# Designing a nanobody against a YopX domain protein

A glutamate on a loop of the target, a YopX protein domain-containing protein, offers a binder both its acidic side chain and its backbone for hydrogen bonding. The rest of the site mixes further glutamates with hydrophobic patches. All structures and binding effects here come from computation, and only experiments could confirm them.

Target sequence: MIPKFRYWSNALQKVADVIAINFIKNEVTILPESTGYIVPLNEEYLMQSTGLFDKNGTEIFEGDIIKMRFPMDRRFIGRFKVIKDPVSPRIGLLDESLTTEVYDLYNYMPDYYEVAGNVFEEVVG

Starting nanobody: QVQLVESGGGLVQVGGSLRLSCVVSGSVLRNYVMGWYRQAPGKRREMVADINTYGITKYAGSVKGRFTISRDNAKKTSYLQMNNVKPEDTGVYYCRLLQIRYYWGQGTQVTVSS

Backbone model:
């Protein structure tokens, strides 16, 4: 029930767990390893848990890239960015190489997908 | 903070043309989708056109062949060229950015007059 977040640390070039958000100071406390530190909050780097888990039990967050192999429909074989749909509580999937269409993750059993990365951890071209 | 600023709205005669622009200020991911949505009074906001970083597009059936979406990635800008406009094209046009979530502009009014 309590929301969980991760945060992209531009300084460390890695995704870190969030342990606190201070809305008055507009700051976030992140825990990249064993020591927490406070940085100014950039909402674009904040990623919320979906509450869903992949086939390996890995929790899925916004901005994660999942690898899917759904053999019954070729549109769902590939790598998909996890996004939040503004008009639905559903979790969206987007294959940016093929389409602008957002598909619903709930339509697929966890056996068909696993977390393969995150959009912030990709090399910027 | 990511912000979207629309421009180019206004009054246009039936059969005329109008070009809308939307500029993204702030940080963007390597890949993102820009789009245009519209809302007429008393109606739901509806998709008009989407375009991804690779130039792949999608259009609502009601505007296909008349409207063209394009983008300039260096300027973080999308454009909606509206040709042969009809009275039913009247409404508030919203720019939308999709990265890991949706962002919306403030909207720009387009009014088609006879």
């Amino acid at each position: 029930m309590i929301p969980k977040f991760r945060y992209w640390s531009n300084a460390l070039q890695k995704v870190a767990d969030v342990i606190a958000i201070n809305f008055i100071k507009n700051e976030v406390t992140i825990l990249p390893e064993s020591t927490g530190y406070i940085v100014p909050l950039n909402e674009e780097y904040l990623m919320q848990s979906t509450g869903l888990f992949d086939k390996n039990g890995t929790e899925i967050f916004e901005g994660d890239i999942i690898k899917m192999r759904f053999p019954m429909d070729r549109r769902f074989i590939g790598r998909f960015k996890v996004i939040k749909d503004p008009v639905s509580p559903r979790i969206g999937l987007l294959d940016e190489s093929l389409t602008t269409e957002v598909y619903d993750l709930y339509n697929y059993m966890p056996d068909y997908y696993e977390v393969a990365g995150n959009v912030f951890e990709e090399v910027v071209g | 903070q990511v912000q979207l600023v629309e421009s180019g709205g206004g009054l246009v005669q039936v059969g005329g043309s109008l070009r809308l622009s939307c500029v993204v200020s702030g940080s963007v991911l390597r890949n993102y989708v820009m789009g245009w949505y519209r809302q007429a009074p008393g109606k739901r906001r509806e998709m008009v056109a989407d375009i991804n970083t690779y130039g792949i597009t999608k259009y609502a059936g009601s505007v296909k062949g008349r409207f063209t979406i394009s983008r300039d990635n260096a300027k973080k800008t999308s454009y909606l060229q509206m040709n042969n406009v009809k009275p039913e094209d009247t409404g508030v046009y919203y720019c939308r950015l999709l990265q890991i979530r949706y962002y919306w502009g403030q909207g720009t009014q387009v009014t088609v007059s006879s």

At the start, the binder's CDR1 and CDR2 meet that glutamate, target Glu96, while CDR3 lies along the target strand around Ile83 and reaches Glu44 and Glu62. Each round mutates the parent, meaning the best design so far.

## Round 1: Arg101→Ile

Arg101→Ile in CDR3 is predicted to diminish binding sharply. The arginine forms a salt bridge with target Glu62 and a hydrogen bond to the backbone of target Leu46. Isoleucine can do neither, which may be why the mutant cannot be placed reliably on the target. Arg101 stays.

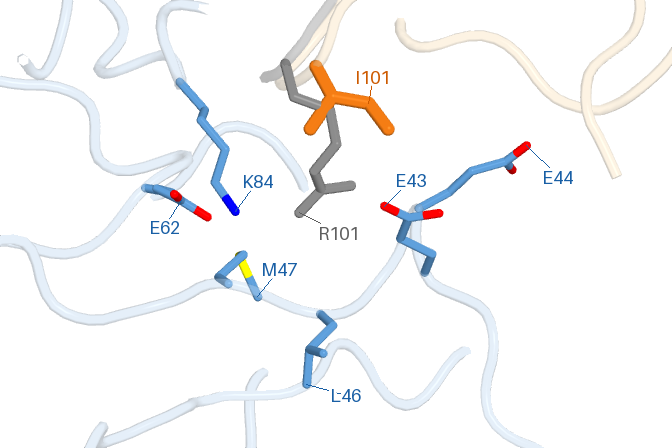
Arg101→Ile, with the old side chain in gray, the new one in orange, and target residues including Leu46 and Glu62 in blue. In every panel, a dashed line is a polar contact in that particular model; the discussion ignores those that don't recur across predictions.

## Round 2: Asn52→Ser

In CDR2, Asn52→Ser is expected to enhance affinity. Serine keeps the hydrogen bond to the backbone of target Glu96 and rests against that residue instead of target Thr100. Binder Ile56 gains contact with target Ser97 and Thr99, and binder Ile100 with target Glu62. The shorter side chain probably lets CDR2 settle closer to the target loop. This design becomes the parent.

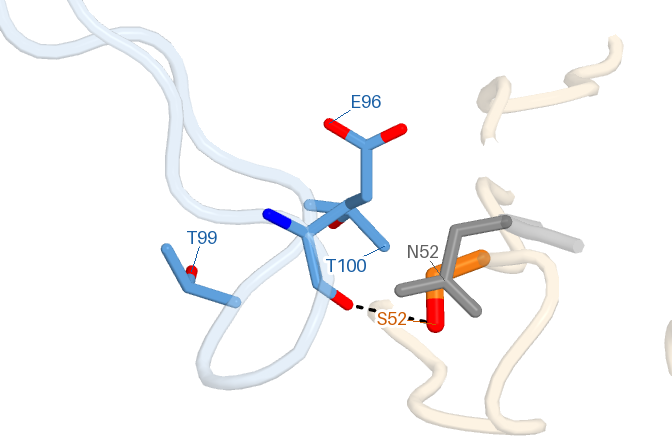
Asn52→Ser beside target Glu96, Thr99 and Thr100.

## Round 3: Ile100→Arg

The CDR3 mutation Ile100→Arg is expected to hurt. Isoleucine lies against target Glu62 and Gly63 and pairs its backbone with that of target Lys84. Arginine preserves all this, adding a salt bridge to Glu62, hydrogen bonds to the target backbone at Glu44 and Leu46, and contact with target Met47 and Phe120. These gains do not explain the result, though partly burying a charge may be costly. The parent keeps Ile100.

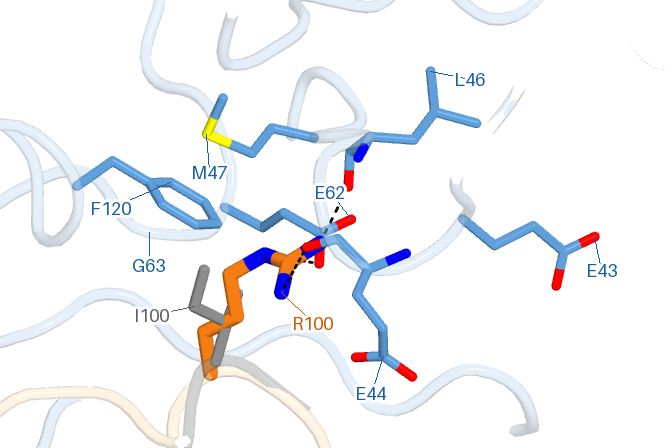
Ile100→Arg among target residues including Glu44, Leu46, Glu62 and Phe120.

## Round 4: Ser52→Leu

Ser52→Leu in CDR2 is expected to reduce affinity greatly. Serine sits against target Glu96 and bonds to its backbone, whereas the leucine variant has no dependable modelled arrangement. A bulky side chain that cannot hydrogen bond seems to fit poorly so near the target's main chain. Serine is retained.

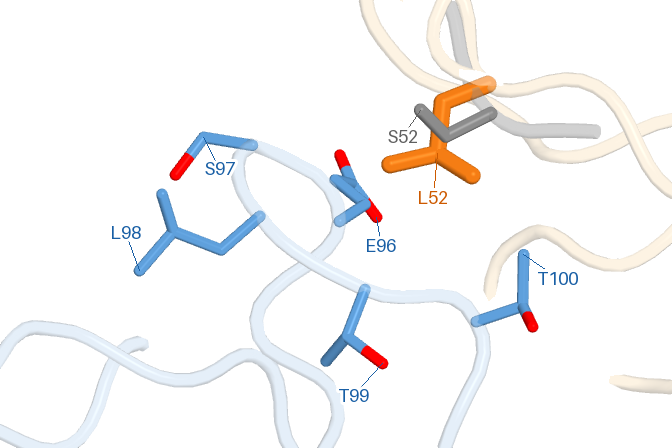
Ser52→Leu with the target loop from Glu96 to Thr100.

## Round 5: Tyr54→Arg

Tyr54→Arg, also in CDR2, is predicted to diminish binding. The tyrosine lies across target Glu96 and Ser97. Arginine keeps only the Ser97 contact and forms no salt bridge with the glutamate, suggesting that a broad ring serves better here than a flexible positive charge. The mutation is dropped.

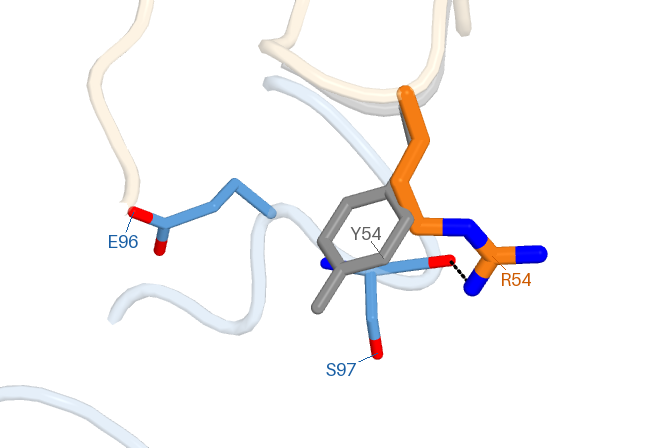
Tyr54→Arg next to target Glu96 and Ser97.

## Round 6: Tyr54→Asn

At the same position, Tyr54→Asn is expected to hurt. Asparagine only grazes target Glu96 and Ser97, and binder Ile56 loses touch with target Thr99. As with arginine, the likely cost is the surface that the ring covers. Tyr54 remains.

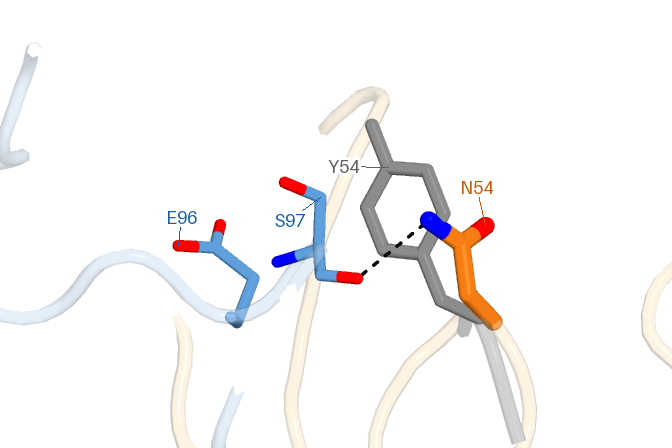
Tyr54→Asn with target Glu96 and Ser97.

## Round 7: Arg101→Phe

In CDR3, Arg101→Phe is expected to reduce affinity. The parent's arginine bonds to the backbone of target Glu43 and Leu46 and pairs with the charge of Glu62. Phenylalanine simply leans on target Glu62 and Lys84, while its binder neighbours Ile100 and Tyr102 gain some packing. Together with the isoleucine result, this suggests that nonpolar contact cannot replace arginine's polar bonds. The parent is unchanged.

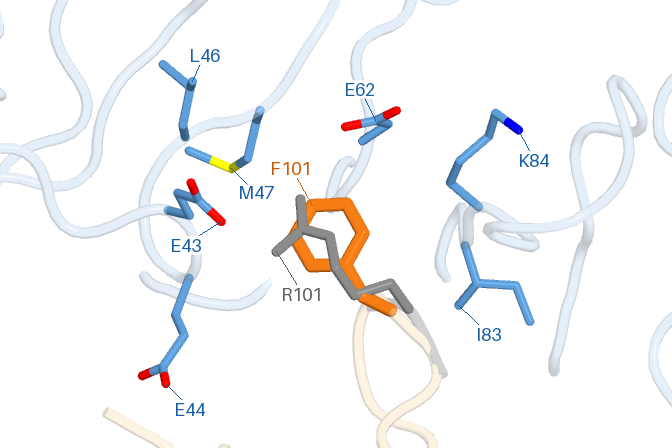
Arg101→Phe near target residues including Glu43, Leu46, Glu62 and Lys84.

## Round 8: Tyr103→Asn

Tyr103→Asn, at the end of CDR3, is predicted to diminish binding severely. The tyrosine only brushes target Glu44 in this parent, yet the mutant yields no convincing complex. So light a contact does not account for the loss; the ring may help support the shape of CDR3. Tyrosine is kept.

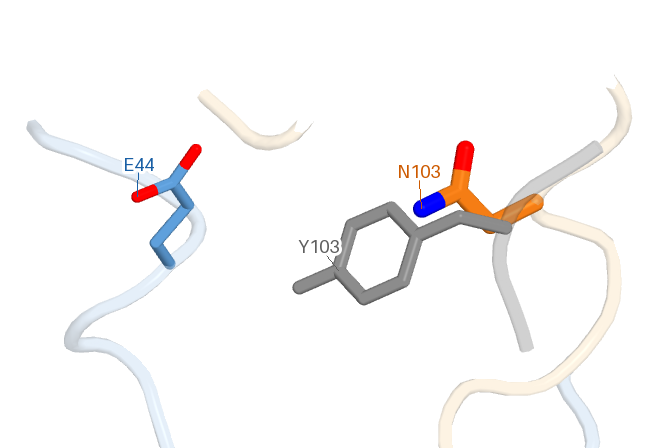
Tyr103→Asn overlaid on the parent's pose, beside target Glu44.

## Round 9: Thr53→Ser

The CDR2 mutation Thr53→Ser is predicted to boost binding. Threonine has no consistent contact with the target, but serine hydrogen bonds to target Glu96, perhaps because its hydroxyl turns more freely without the neighbouring methyl. CDR1 contacts shift too. Binder Val28 now meets target Glu44, Tyr45 and Phe120, while binder Asn31 gives up its backbone hydrogen bond to target Lys81 and its contact with Glu96. Ser53 joins Ser52 in the new parent.

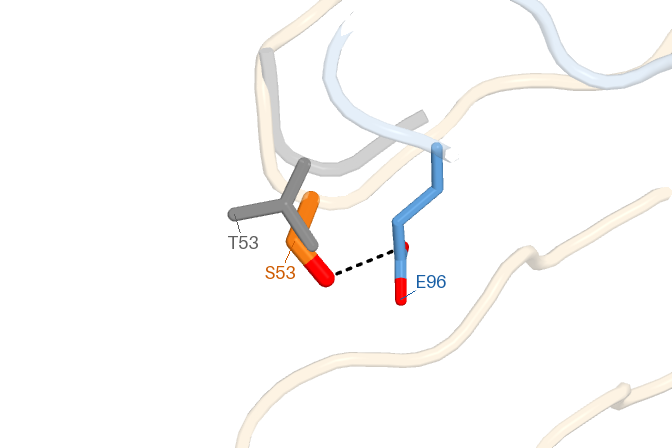
Thr53→Ser beside target Glu96.

## Round 10: Val33→Ile and Ser52→Thr

Together, Val33→Ile in CDR1 and Ser52→Thr in CDR2 are expected to hurt. Both positions keep their contacts, with Ile33 also reaching target Leu94 and Thr52 touching target Thr100. Binder Asn31 regains its bond to target Lys81, but binder Val28 leaves target Glu44, Tyr45 and Phe120. The added bulk may shift how the nanobody sits, although neither mutation can be blamed alone. Both are discarded.

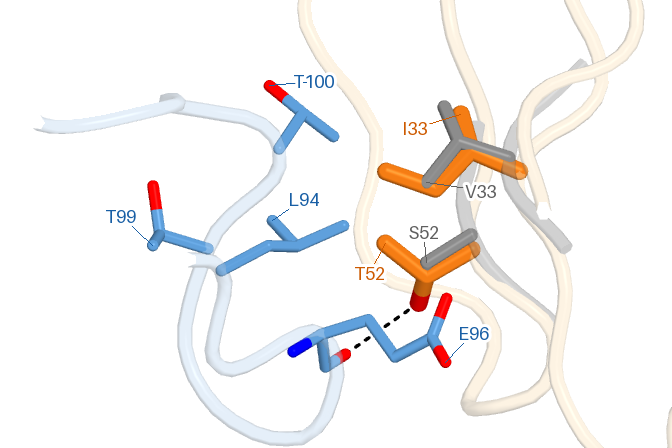
Val33→Ile and Ser52→Thr with target Leu94, Glu96, Thr99 and Thr100.

## Round 11: Ile100→Phe

Ile100→Phe in CDR3 leaves predicted binding about the same. The ring holds on to target Glu62 and Gly63 and extends to Met47, Val119 and Phe120, but loses isoleucine's contact with target Lys81 and backbone pairing with Lys84. Binder Val28 again loses its packing as binder Asn31 recovers its bond. Gains and losses appear to cancel, and the parent stands.

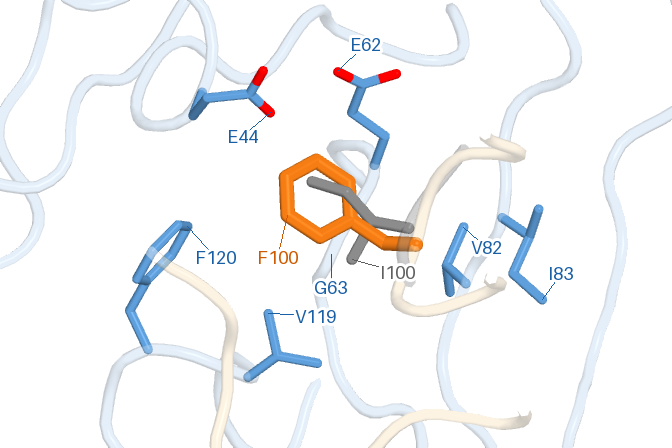
Ile100→Phe among target residues including Glu62, Gly63, Val119 and Phe120.

## Round 12: Tyr103→Asn

Repeated on the current parent, Tyr103→Asn is expected to hurt badly. Here the tyrosine both rests on target Glu44 and hydrogen bonds to it, while the mutant's placement is again uncertain. Asparagine can form hydrogen bonds but probably lacks the necessary reach and surface. It is not carried forward.

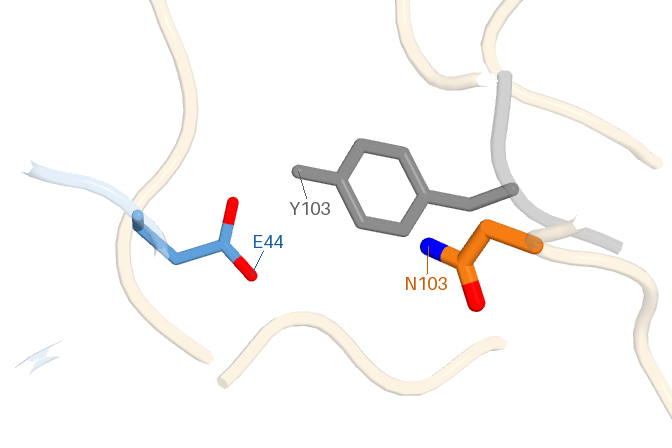
Tyr103→Asn superimposed on the parent's pose, with target Glu44.

## Round 13: Asp50→Asn

Asp50→Asn in CDR2 is expected to reduce affinity steeply. The aspartate touches target Thr100, and its neutral counterpart gives no trustworthy binding mode despite having nearly the same shape. That contact does not explain the result, but the charge may help organize nearby binder side chains. Asp50 stays.

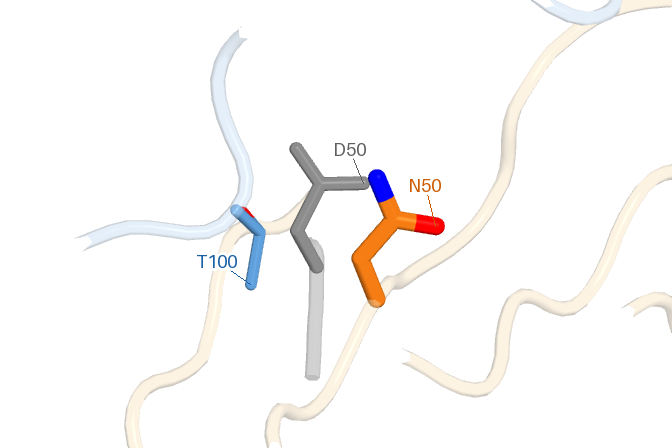
Asp50→Asn next to target Thr100.

## Round 14: Lys58→Asn

With Lys58→Asn in CDR2, binding is predicted to diminish greatly. Lysine only skims target Thr100 and Glu101 in this parent, though it forms a salt bridge with Glu101 in the starting design. The mutant settles into no clear position on the target, possibly because it lacks a long, positive side chain near that glutamate. The parent keeps lysine.

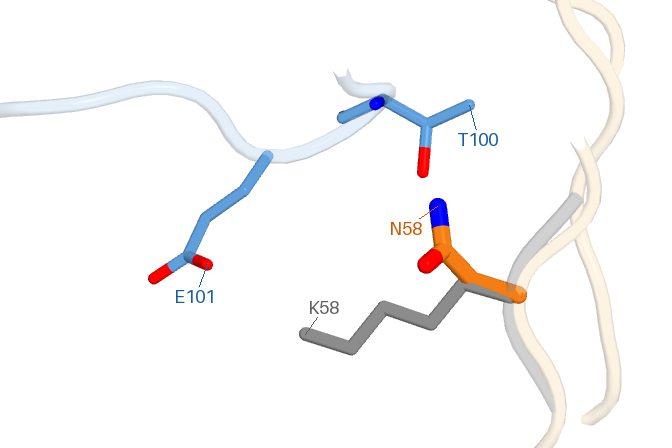
Lys58→Asn overlaid on the parent's pose, near target Thr100 and Glu101.

## Round 15: Tyr103→Lys

The CDR3 mutation Tyr103→Lys is expected to hurt severely. Lysine could in principle pair with target Glu44, which the tyrosine contacts and hydrogen bonds, but no reliable complex emerges. With asparagine faring similarly, the aromatic ring itself seems to matter. Tyr103 is retained.

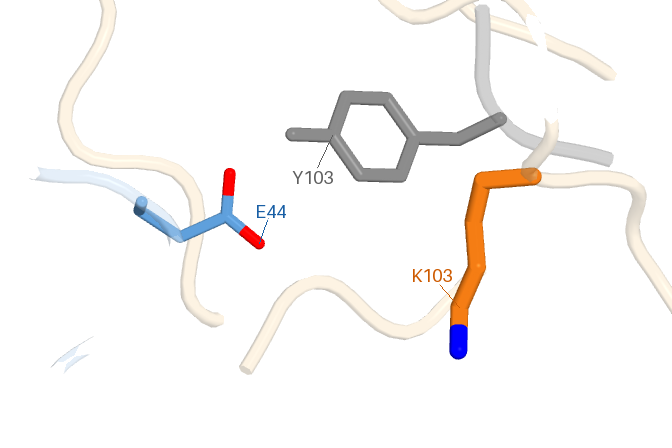
Tyr103→Lys laid over the parent's pose, beside target Glu44.

## Round 16: Tyr32→Gly and Ile100→Thr

Combining Tyr32→Gly in CDR1 with Ile100→Thr in CDR3 is expected to enhance affinity. Binder position 32 bonds to target Glu96 through its backbone, so the bond survives removal of the ring. The binder's new Thr100 loses contact with target Lys81 but keeps the Glu62 and Gly63 contacts and the Lys84 backbone pairing, and adds a hydrogen bond to Glu62. A hydroxyl may suit this acidic neighbour, and glycine may relax CDR1, but their contributions cannot be separated. Both mutations enter the parent.

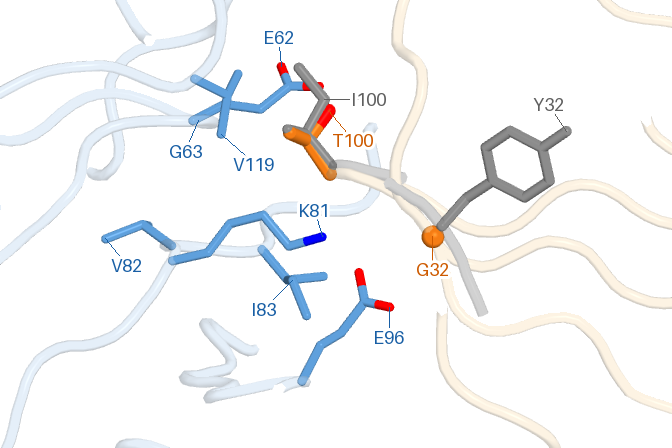
Tyr32→Gly and Ile100→Thr with target residues including Glu62, Gly63, Lys81 and Glu96.

## Round 17: Leu98→Arg

Leu98→Arg in CDR3 is predicted to diminish binding sharply. Leucine nestles against the hydrophobic target residues Ile83 and Leu94. Arginine keeps Ile83, trades Leu94 for target Val102 and bonds to the backbone of target Thr100, while binder Gln99 loses its backbone hydrogen bond to target Lys81. A charge in this nonpolar patch probably costs more than the new bond returns. Leucine stays.

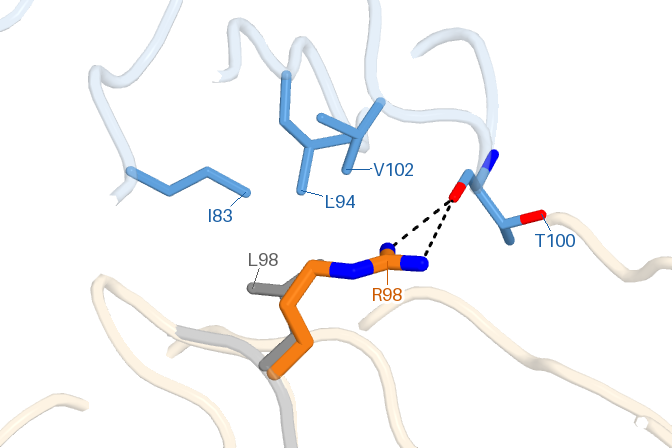
Leu98→Arg among target Ile83, Leu94, Thr100 and Val102.

## The design with Tyr32→Gly, Asn52→Ser, Thr53→Ser and Ile100→Thr

The best design overall comes from round 16 and is predicted to bind far better than the starting nanobody, with a confidently modelled interface.

Final sequence: QVQLVESGGGLVQVGGSLRLSCVVSGSVLRNGVMGWYRQAPGKRREMVADISSYGITKYAGSVKGRFTISRDNAKKTSYLQMNNVKPEDTGVYYCRLLQTRYYWGQGTQVTVSS

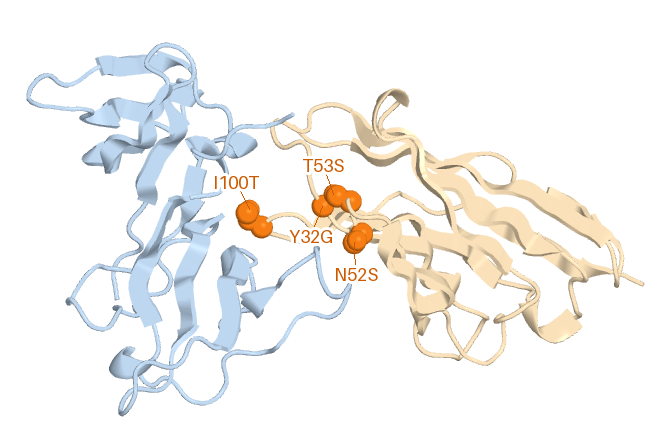
The whole final complex, with the target in pale blue, the binder in pale orange, and side chains that differ from the start as orange spheres.

## What this target wants from a binder

Around target Glu96, the predictions favor small hydrogen-bonding side chains, with serine at binder positions 52 and 53, alongside the ring of Tyr54. They also favor keeping the charges of binder Asp50 and Lys58, which face target Thr100 and Glu101.

In CDR3, they favor hydrophobic Leu98 against target Ile83 and Leu94, Arg101 for target Glu62 and the nearby backbone, and aromatic Tyr103 at target Glu44. Binder position 100 is more tolerant: isoleucine and phenylalanine fare alike, and threonine is favored in combination with Gly32.

The predictions argue against bulk at binder position 52, arginine at 54, 98 or 100, nonpolar replacements for Arg101, and removing the rings at 54 or 103. Although the site is rich in glutamates, none of the added positive charges is expected to help, and extra contacts alone are a poor guide to predicted affinity.